User: The target is a ferredoxin from Ktedonobacteraceae: MAESSSPLTGQVQDTIRDCLRCHTACMESAVIAKQKQAAHGNVMLDCSELALVTAHMLLRDSPLAGYACQACSSACAHCADVASRIGDTDCANACRACENACTQLVKMVPF

The starting minibinder is: VASRYFRTRRDRERTVAYLEEHFERQLRLIAKFGPGSSPRDVARAARRVALDFAIQQSYVTGDPSPLRRFL

Folding the sequences together gives this model.
């Protein structure tokens, strides 16, 4: 029988995936907002940067990853609301997935 | 240096696949927004994305070999 991942390992991997996807979606939306001179792009940049940092810290098992997950979850929740309001469905969905993954991981890992 | 979350070959391969997807998505963004930028700036952005992929891949696998292509 092949050795299977623990639930924590699976959640870490899901969170990395969703943070990387969120980073790219938020980068794209931020560039588009900049081209239109729309102020909401700053929220997307903040979320994009936090998501990438979080993914990188998880990839190297940083003891600081829990702090990053908390900040990233909050930023993604806000960004998802903003993206939904302006009709940016792809960014909103990526942010919700990332928010949910970060929140779930924080619940599973004590700081 | 290898993460406790990537001990099995299956776990490492799954995570590397997510890094590969990310790399490809980043290259697509460069291609999408690169017209109108200097070719040198576009090439520099692409090399930076490839270097970042190699760095993250080395953490997942514990193998620095991907980085040697950049040295």
């Amino acid at each position: 029988m092949a050795e299977s991942s623990s639930p924590l390992t699976g959640q870490v991997q899901d969170t990395i995936r969703d943070c990387l996807r969120c980073h790219t979606a938020c980068m794209e939306s931020a560039v588009i907002a900049k081209q239109k001179q729309a102020a909401h792009g700053n929220v997307m940049l903040d979320c994009s940067e936090l998501a990438l940092v979080t993914a990188h810290m998880l990839l190297r098992d940083s003891p600081l990853a829990g702090y990053a997950c908390q900040a990233c979850s909050s930023a993604c929740a806000h960004c998802a609301d903003v993206a939904s309001r302006i009709g940016d469905t792809d960014c909103a969905n990526a942010c919700r997935a990332c928010e949910n993954a970060c929140t779930q991981l924080v619940k599973m890992v004590p700081f | 240096v290898a993460s406790r979350y990537f001990r099995t070959r299956r776990d490492r391969e799954r995570t590397v696949a997510y890094l590969e997807e990310h790399f490809e998505r980043q290259l697509r963004l460069i291609a999408k927004f690169g017209p109108g930028s200097s070719p040198r700036d576009v090439a520099r952005a692409a090399r930076r994305v490839a270097l970042d992929f190699a760095i993250q891949q080395s953490y997942v696998t514990g193998d620095p070999s991907p980085l040697r292509r950049f040295l």

All structures and binding effects here are model predictions, so experiments might show something different.

Give a verdict on the binder mutations L29V and F33P: tighter, looser, or the same binding?

Advisor: Far looser, by prediction. On the binder's first helix, Leu29 originally rests against target Thr24, Met27 and Glu28, and Phe33 against target Glu28, Val31 and Ile32. The mutant cannot be placed reliably. Valine's shorter reach and proline's tendency to break helices may both undermine this patch.

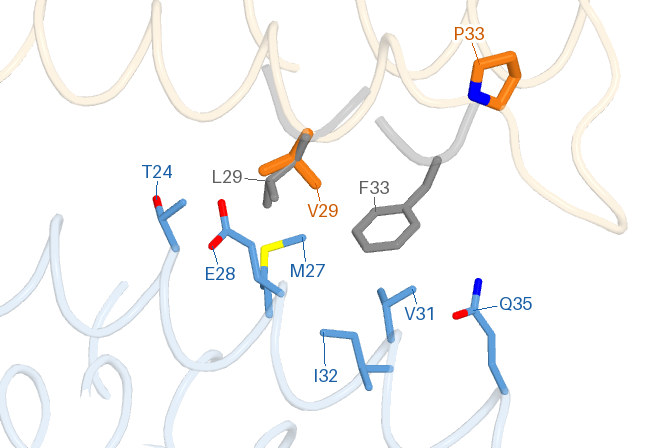
L29V and F33P near target Thr24, Met27, Glu28, Val31 and Ile32, with old side chains gray, new ones orange and target residues blue. Only one of the repeated predictions is pictured each time, with dashes for its possible hydrogen bonds; the text follows the consensus of the predictions, so the two can differ.

User: If the parent sequence, our best so far, acquires D11Y, R14L and Q26M, which way does binding move?

Advisor: Sharply downward, the model predicts. In the parent, binder Asp11 and Arg14 hydrogen-bond with target Gln13, Arg14 forms a salt bridge to target Asp14, and binder Gln26 bonds to target Thr24. No dependable binding geometry emerges, plausibly because the more hydrophobic replacements cannot reproduce these polar links.

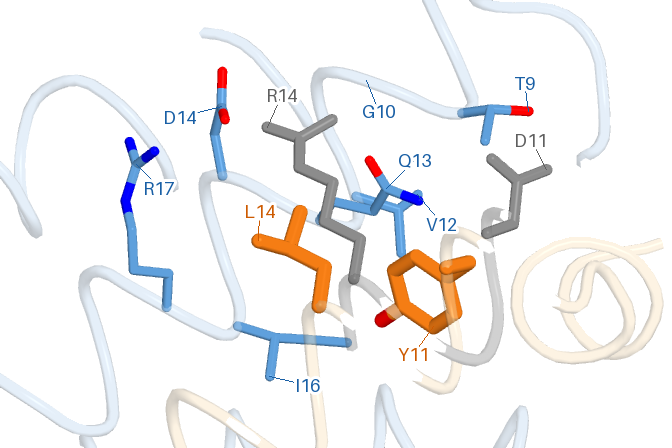
D11Y and R14L near target Gln13, Asp14 and Arg17.

User: How do R25E and F33M alter recognition of the target?

Advisor: Predicted recognition worsens. Binder Glu25 only grazes target Thr24, where arginine sits snugly, and binder Met33 misses target Ile32, which phenylalanine reaches. Binder His22 also loses contact with target His23. Either mutation could be responsible.

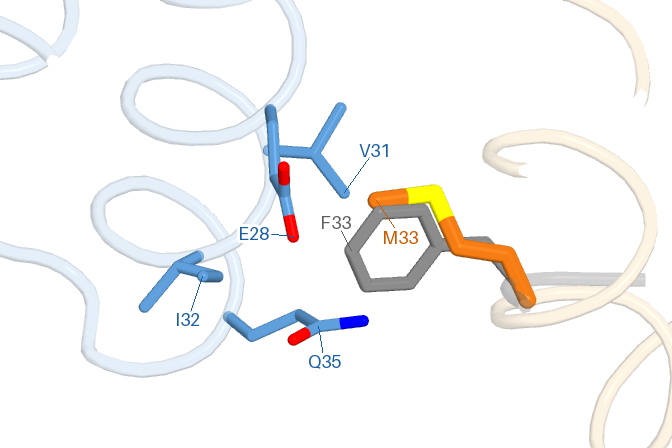
F33M near target Glu28, Val31 and Ile32.

User: Characterise the binding outcome of S3A, D11K and F33L.

Advisor: Severely impaired binding is predicted. Binder position 3 makes only glancing contact either way. Binder Lys11 trades aspartate's hydrogen bond to target Ser5 for one to the target's Ser4 backbone. Binder Leu33 merely brushes target Val31, so losing the broad aromatic contact is a plausible contributor.

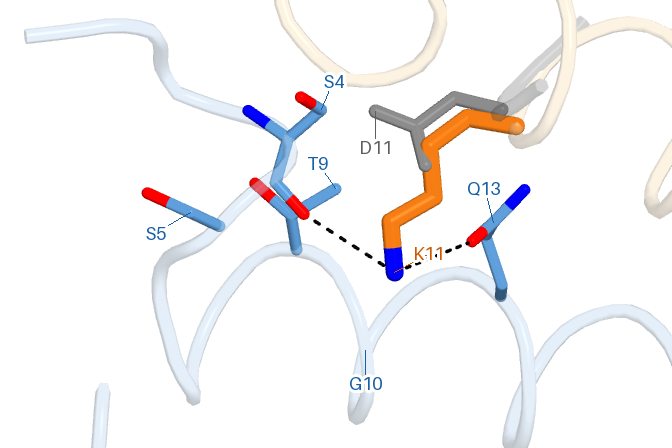
D11K near target Ser4, Ser5, Thr9 and Gln13.

User: What happens to binding if we go with R4E and L29K?

Advisor: It is expected to get much weaker, and the model finds no trustworthy placement. Binder Arg4 normally forms a salt bridge with target Asp61, which glutamate would likely repel. Lysine at binder position 29 introduces a charge where leucine covers target Met27. The starting design remains the parent sequence.

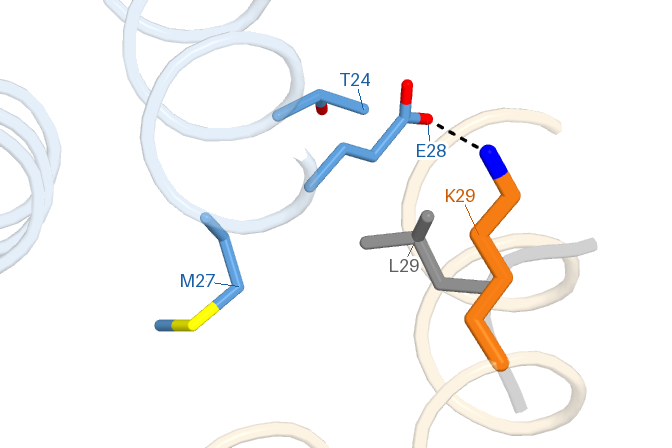
L29K near target Thr24, Met27 and Glu28.

User: Your verdict on D41V, Q57K and Y59I: tighter, looser, or the same?

Advisor: Tighter in the prediction, and this design becomes the parent sequence. Binder positions 41 and 57 have no lasting target contact before or after, and Ile59 leans on target Arg60 as tyrosine does. The contacts do not explain the gain.

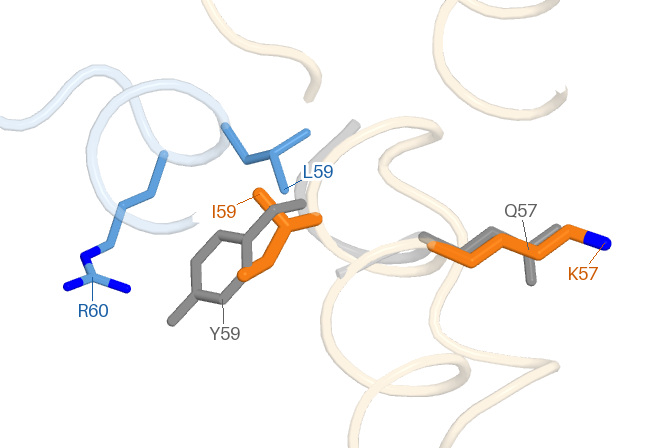
Y59I and Q57K near target Leu59 and Arg60.

User: Suppose the parent sequence acquires R25A and S38P. Where does binding go?

Advisor: Upward, as modelled, and both mutations carry forward. In the current parent, binder Arg25 lies close to target Arg21. Alanine keeps the contact with target Thr24 while removing that positive charge, which may relieve repulsion. Binder His22 gains a hydrogen bond to target His23. Binder loop position 38 has no steady partner either way, though proline might help by stiffening the loop.

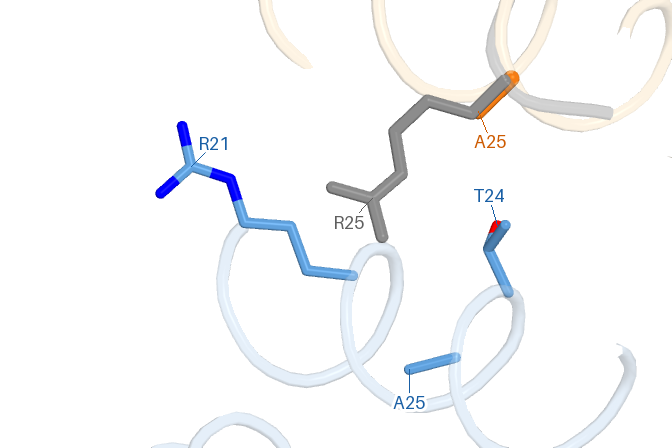
R25A near target Arg21 and Thr24.

User: How do F6V, T15Y and H22Y change recognition?

Advisor: It worsens in the model. Binder Val6 gives up phenylalanine's contacts with target Gln13, Ile16 and Leu59. Binder Tyr15 reaches those residues but lacks threonine's hydrogen bond to target Gln13, and binder Arg14 loses its salt bridge. Binder Tyr22 adds contact with target Leu52, apparently too little to compensate.

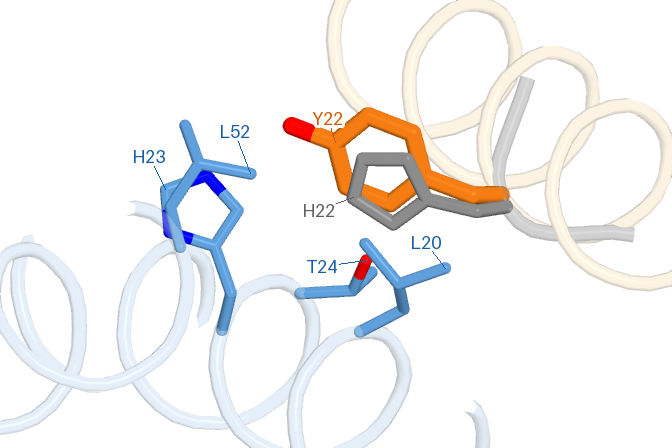
H22Y near target Leu20, His23 and Leu52.

User: Characterise the outcome of H22Q alone.

Advisor: Impaired binding, by prediction. Binder Gln22 still meets target Leu20 but loses the hydrogen bond to target His23. That loss may matter, or histidine's flat ring may simply fit here better than a flexible amide.

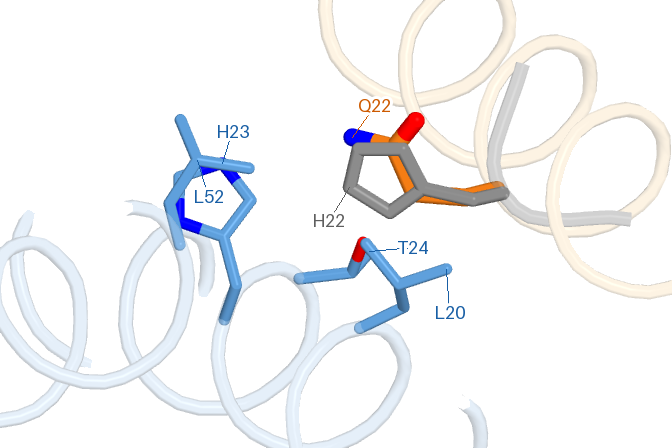
H22Q near target Leu20 and His23.

User: What happens with Y5F, L29R and I59T?

Advisor: Modelled binding gets weaker. Binder Phe5 and Thr59 retain their predecessors' partners, and Phe5 adds a backbone hydrogen bond to target Gln13. However, binder Arg29 lacks leucine's contact with target Thr24, and binder Thr15 stops bonding to target Gln13. No single mutation can be blamed.

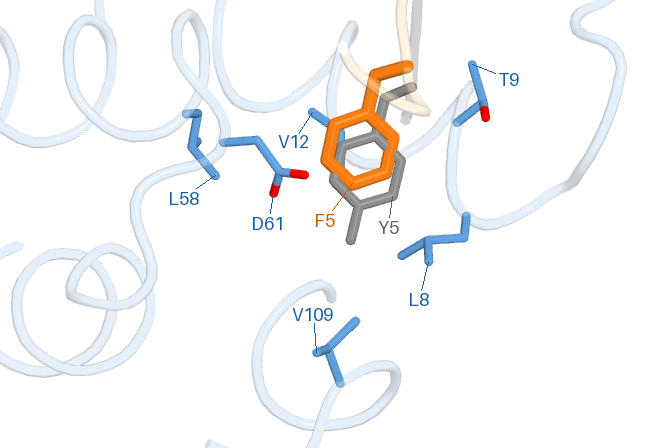
Y5F near target Leu8, Thr9, Val12 and Asp61.

User: Give a verdict on Y18I: tighter, looser, or the same?

Advisor: Tighter, as computed, so it joins the parent sequence. Binder Ile18 touches target Gln13 and Arg17, as tyrosine does. Elsewhere, binder Arg4 and Tyr5 gain backbone hydrogen bonds to target Asp61 and Thr9 respectively, and binder Phe6 reaches target Val12. The smaller side chain may let that loop settle closer. Binder His22 loses its bond to target His23, suggesting that bond is dispensable.

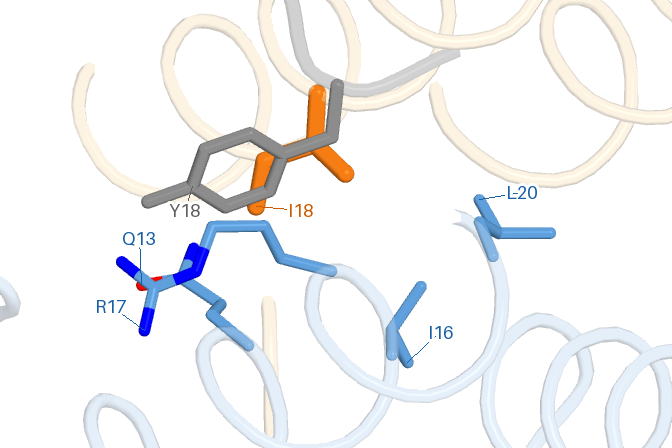
Y18I near target Gln13 and Arg17.

User: If the parent sequence takes on E21P, H22L and Q56N, which way does binding move?

Advisor: Downward, the model suggests. Binder Pro21 forfeits glutamate's salt bridge to target Arg21 and probably strains the helix. Binder Leu22 spreads across target Arg17, Leu20 and Arg21, and binder Asn56 hydrogen-bonds to target His56, but binder Gln26 and Asp52 lose their respective bonds to target Thr24 and His56.

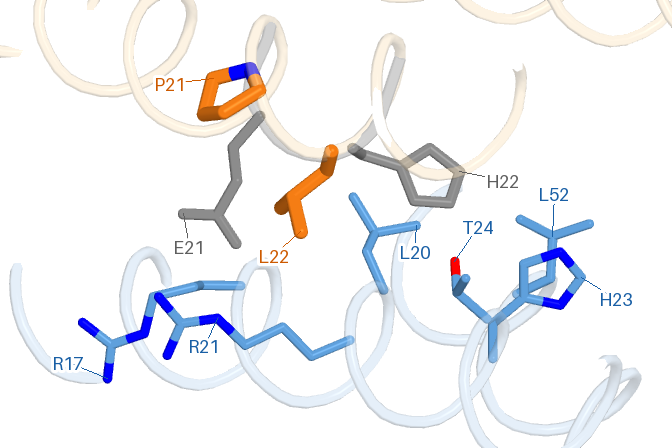
H22L and E21P near target Arg17, Leu20 and Arg21.

User: How do L19N and D52L affect recognition?

Advisor: Predicted recognition worsens greatly. Binder Asn19 stays against target Leu59, putting a polar amide where leucine offers a hydrophobic match. Binder Leu52 loses aspartate's hydrogen bond to target His56 and finds no replacement. Both mutations plausibly hurt.

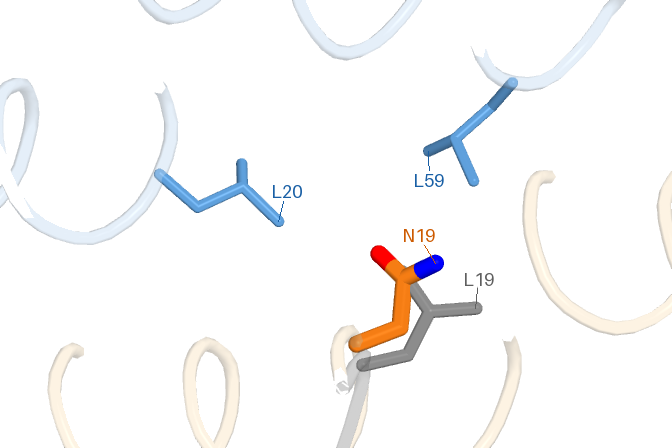
L19N near target Leu20 and Leu59.

User: Characterise the binding outcome of R4K.

Advisor: Essentially unchanged binding is expected, and the parent keeps Arg4. Lysine still touches target Asp61 without the salt bridge or backbone hydrogen bond, while binder Arg10 picks up target Glu3. That salt bridge therefore seems not to be essential.

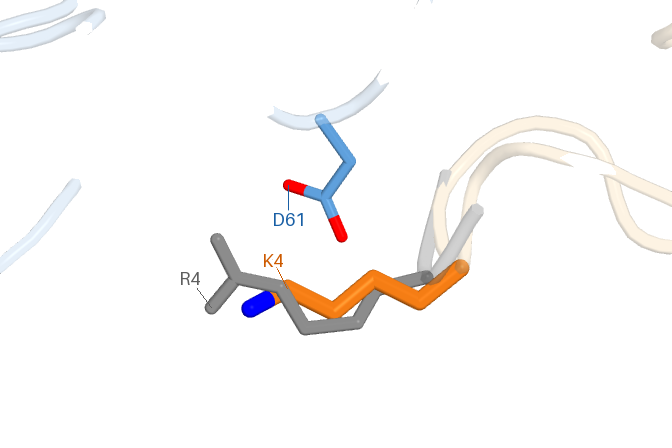
R4K near target Asp61.

User: What happens if we go with L29V and Q56I?

Advisor: Computed binding gets much weaker. Binder Val29 no longer reaches target Thr24, and binder Ile56 keeps target His56 but loses target Leu59. Binder Asp52 also loses its bond to target His56, and binder Ile59 leaves target Arg60. Side chains that branch near the backbone may lack the reach these two positions need.

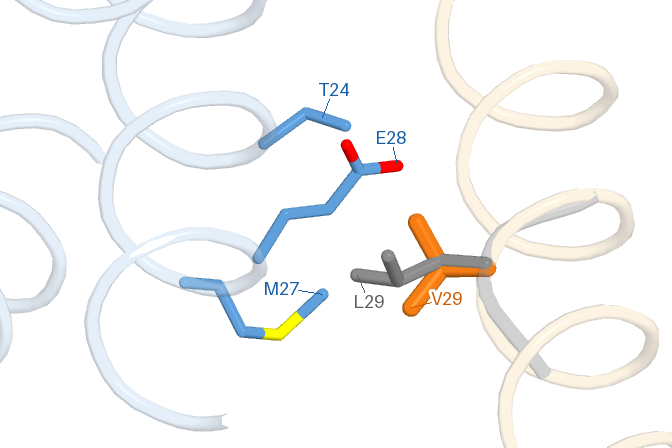
L29V near target Thr24, Met27 and Glu28.

User: Tighter, looser, or the same with V49A, I59E and P66A?

Advisor: About the same by prediction, so the parent sequence stands. Binder positions 49 and 66 have no persistent target contact either way. Binder Glu59 rests against target Arg60 like isoleucine, with no salt bridge appearing despite the opposite charges.

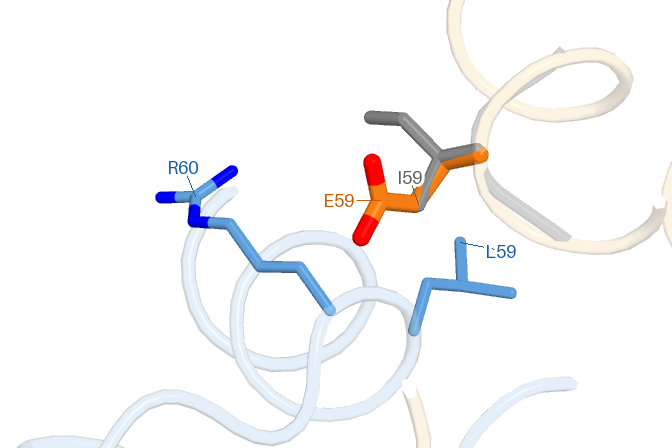
I59E near target Leu59 and Arg60.

User: Were the parent sequence to acquire E13S and F33I, where would binding move?

Advisor: Probably nowhere: predicted binding stays roughly flat, and neither mutation is kept. Binder position 13 does not engage the target in either form. Binder Ile33 retains only target Val31, dropping target Glu28 and Ile32, so losing the aromatic ring need not explain the earlier setbacks.

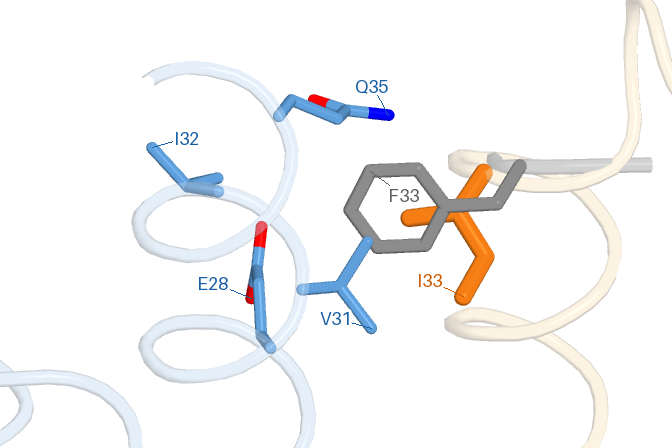
F33I near target Glu28, Val31 and Ile32.

User: Which design is best overall, and what does this target want from a binder?

Advisor: The best carries Y18I, R25A, S38P, D41V, Q57K and Y59I. Its interface is modelled confidently, and it is predicted to bind far better than the start: VASRYFRTRRDRERTVAILEEHFEAQLRLIAKFGPGSPPRVVARAARRVALDFAIQKSIVTGDPSPLRRFL

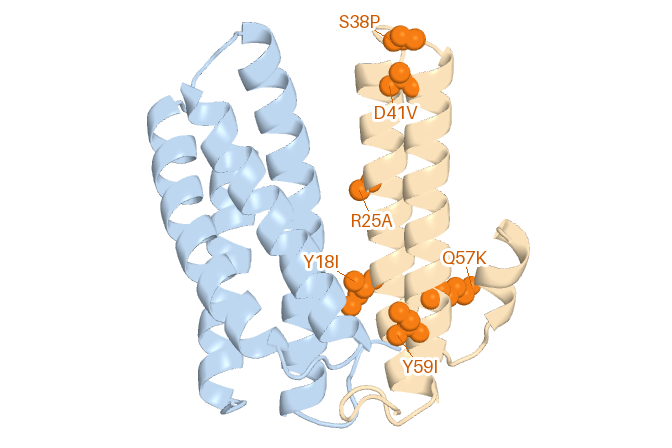
The whole complex, with the target pale blue, the binder pale orange and side chains that differ from the start as orange spheres.

The predictions favor hydrophobic cover from binder Tyr5 and Phe6 over target Leu8, Val12 and Ile16, binder Leu19 on target Leu59, and binder Leu29 by target Met27. They also favor keeping the polar matches: binder Asp11, Arg14 and Thr15 around target Gln13, binder Glu21 with target Arg21, binder Gln26 with target Thr24, and binder Asp52 and Gln56 at target His56. Most of this rests on contacts and combined mutations.

Single mutations support isoleucine over tyrosine at binder position 18 and histidine over glutamine at 22. A small, neutral residue seems to suit binder position 25, near target Arg21, and the binder tolerates lysine at 4, isoleucine at 33 and glutamate at 59. The predictions disfavor designs that put proline in the first helix, shorten or charge binder Leu29, or replace the polar links with hydrophobic side chains.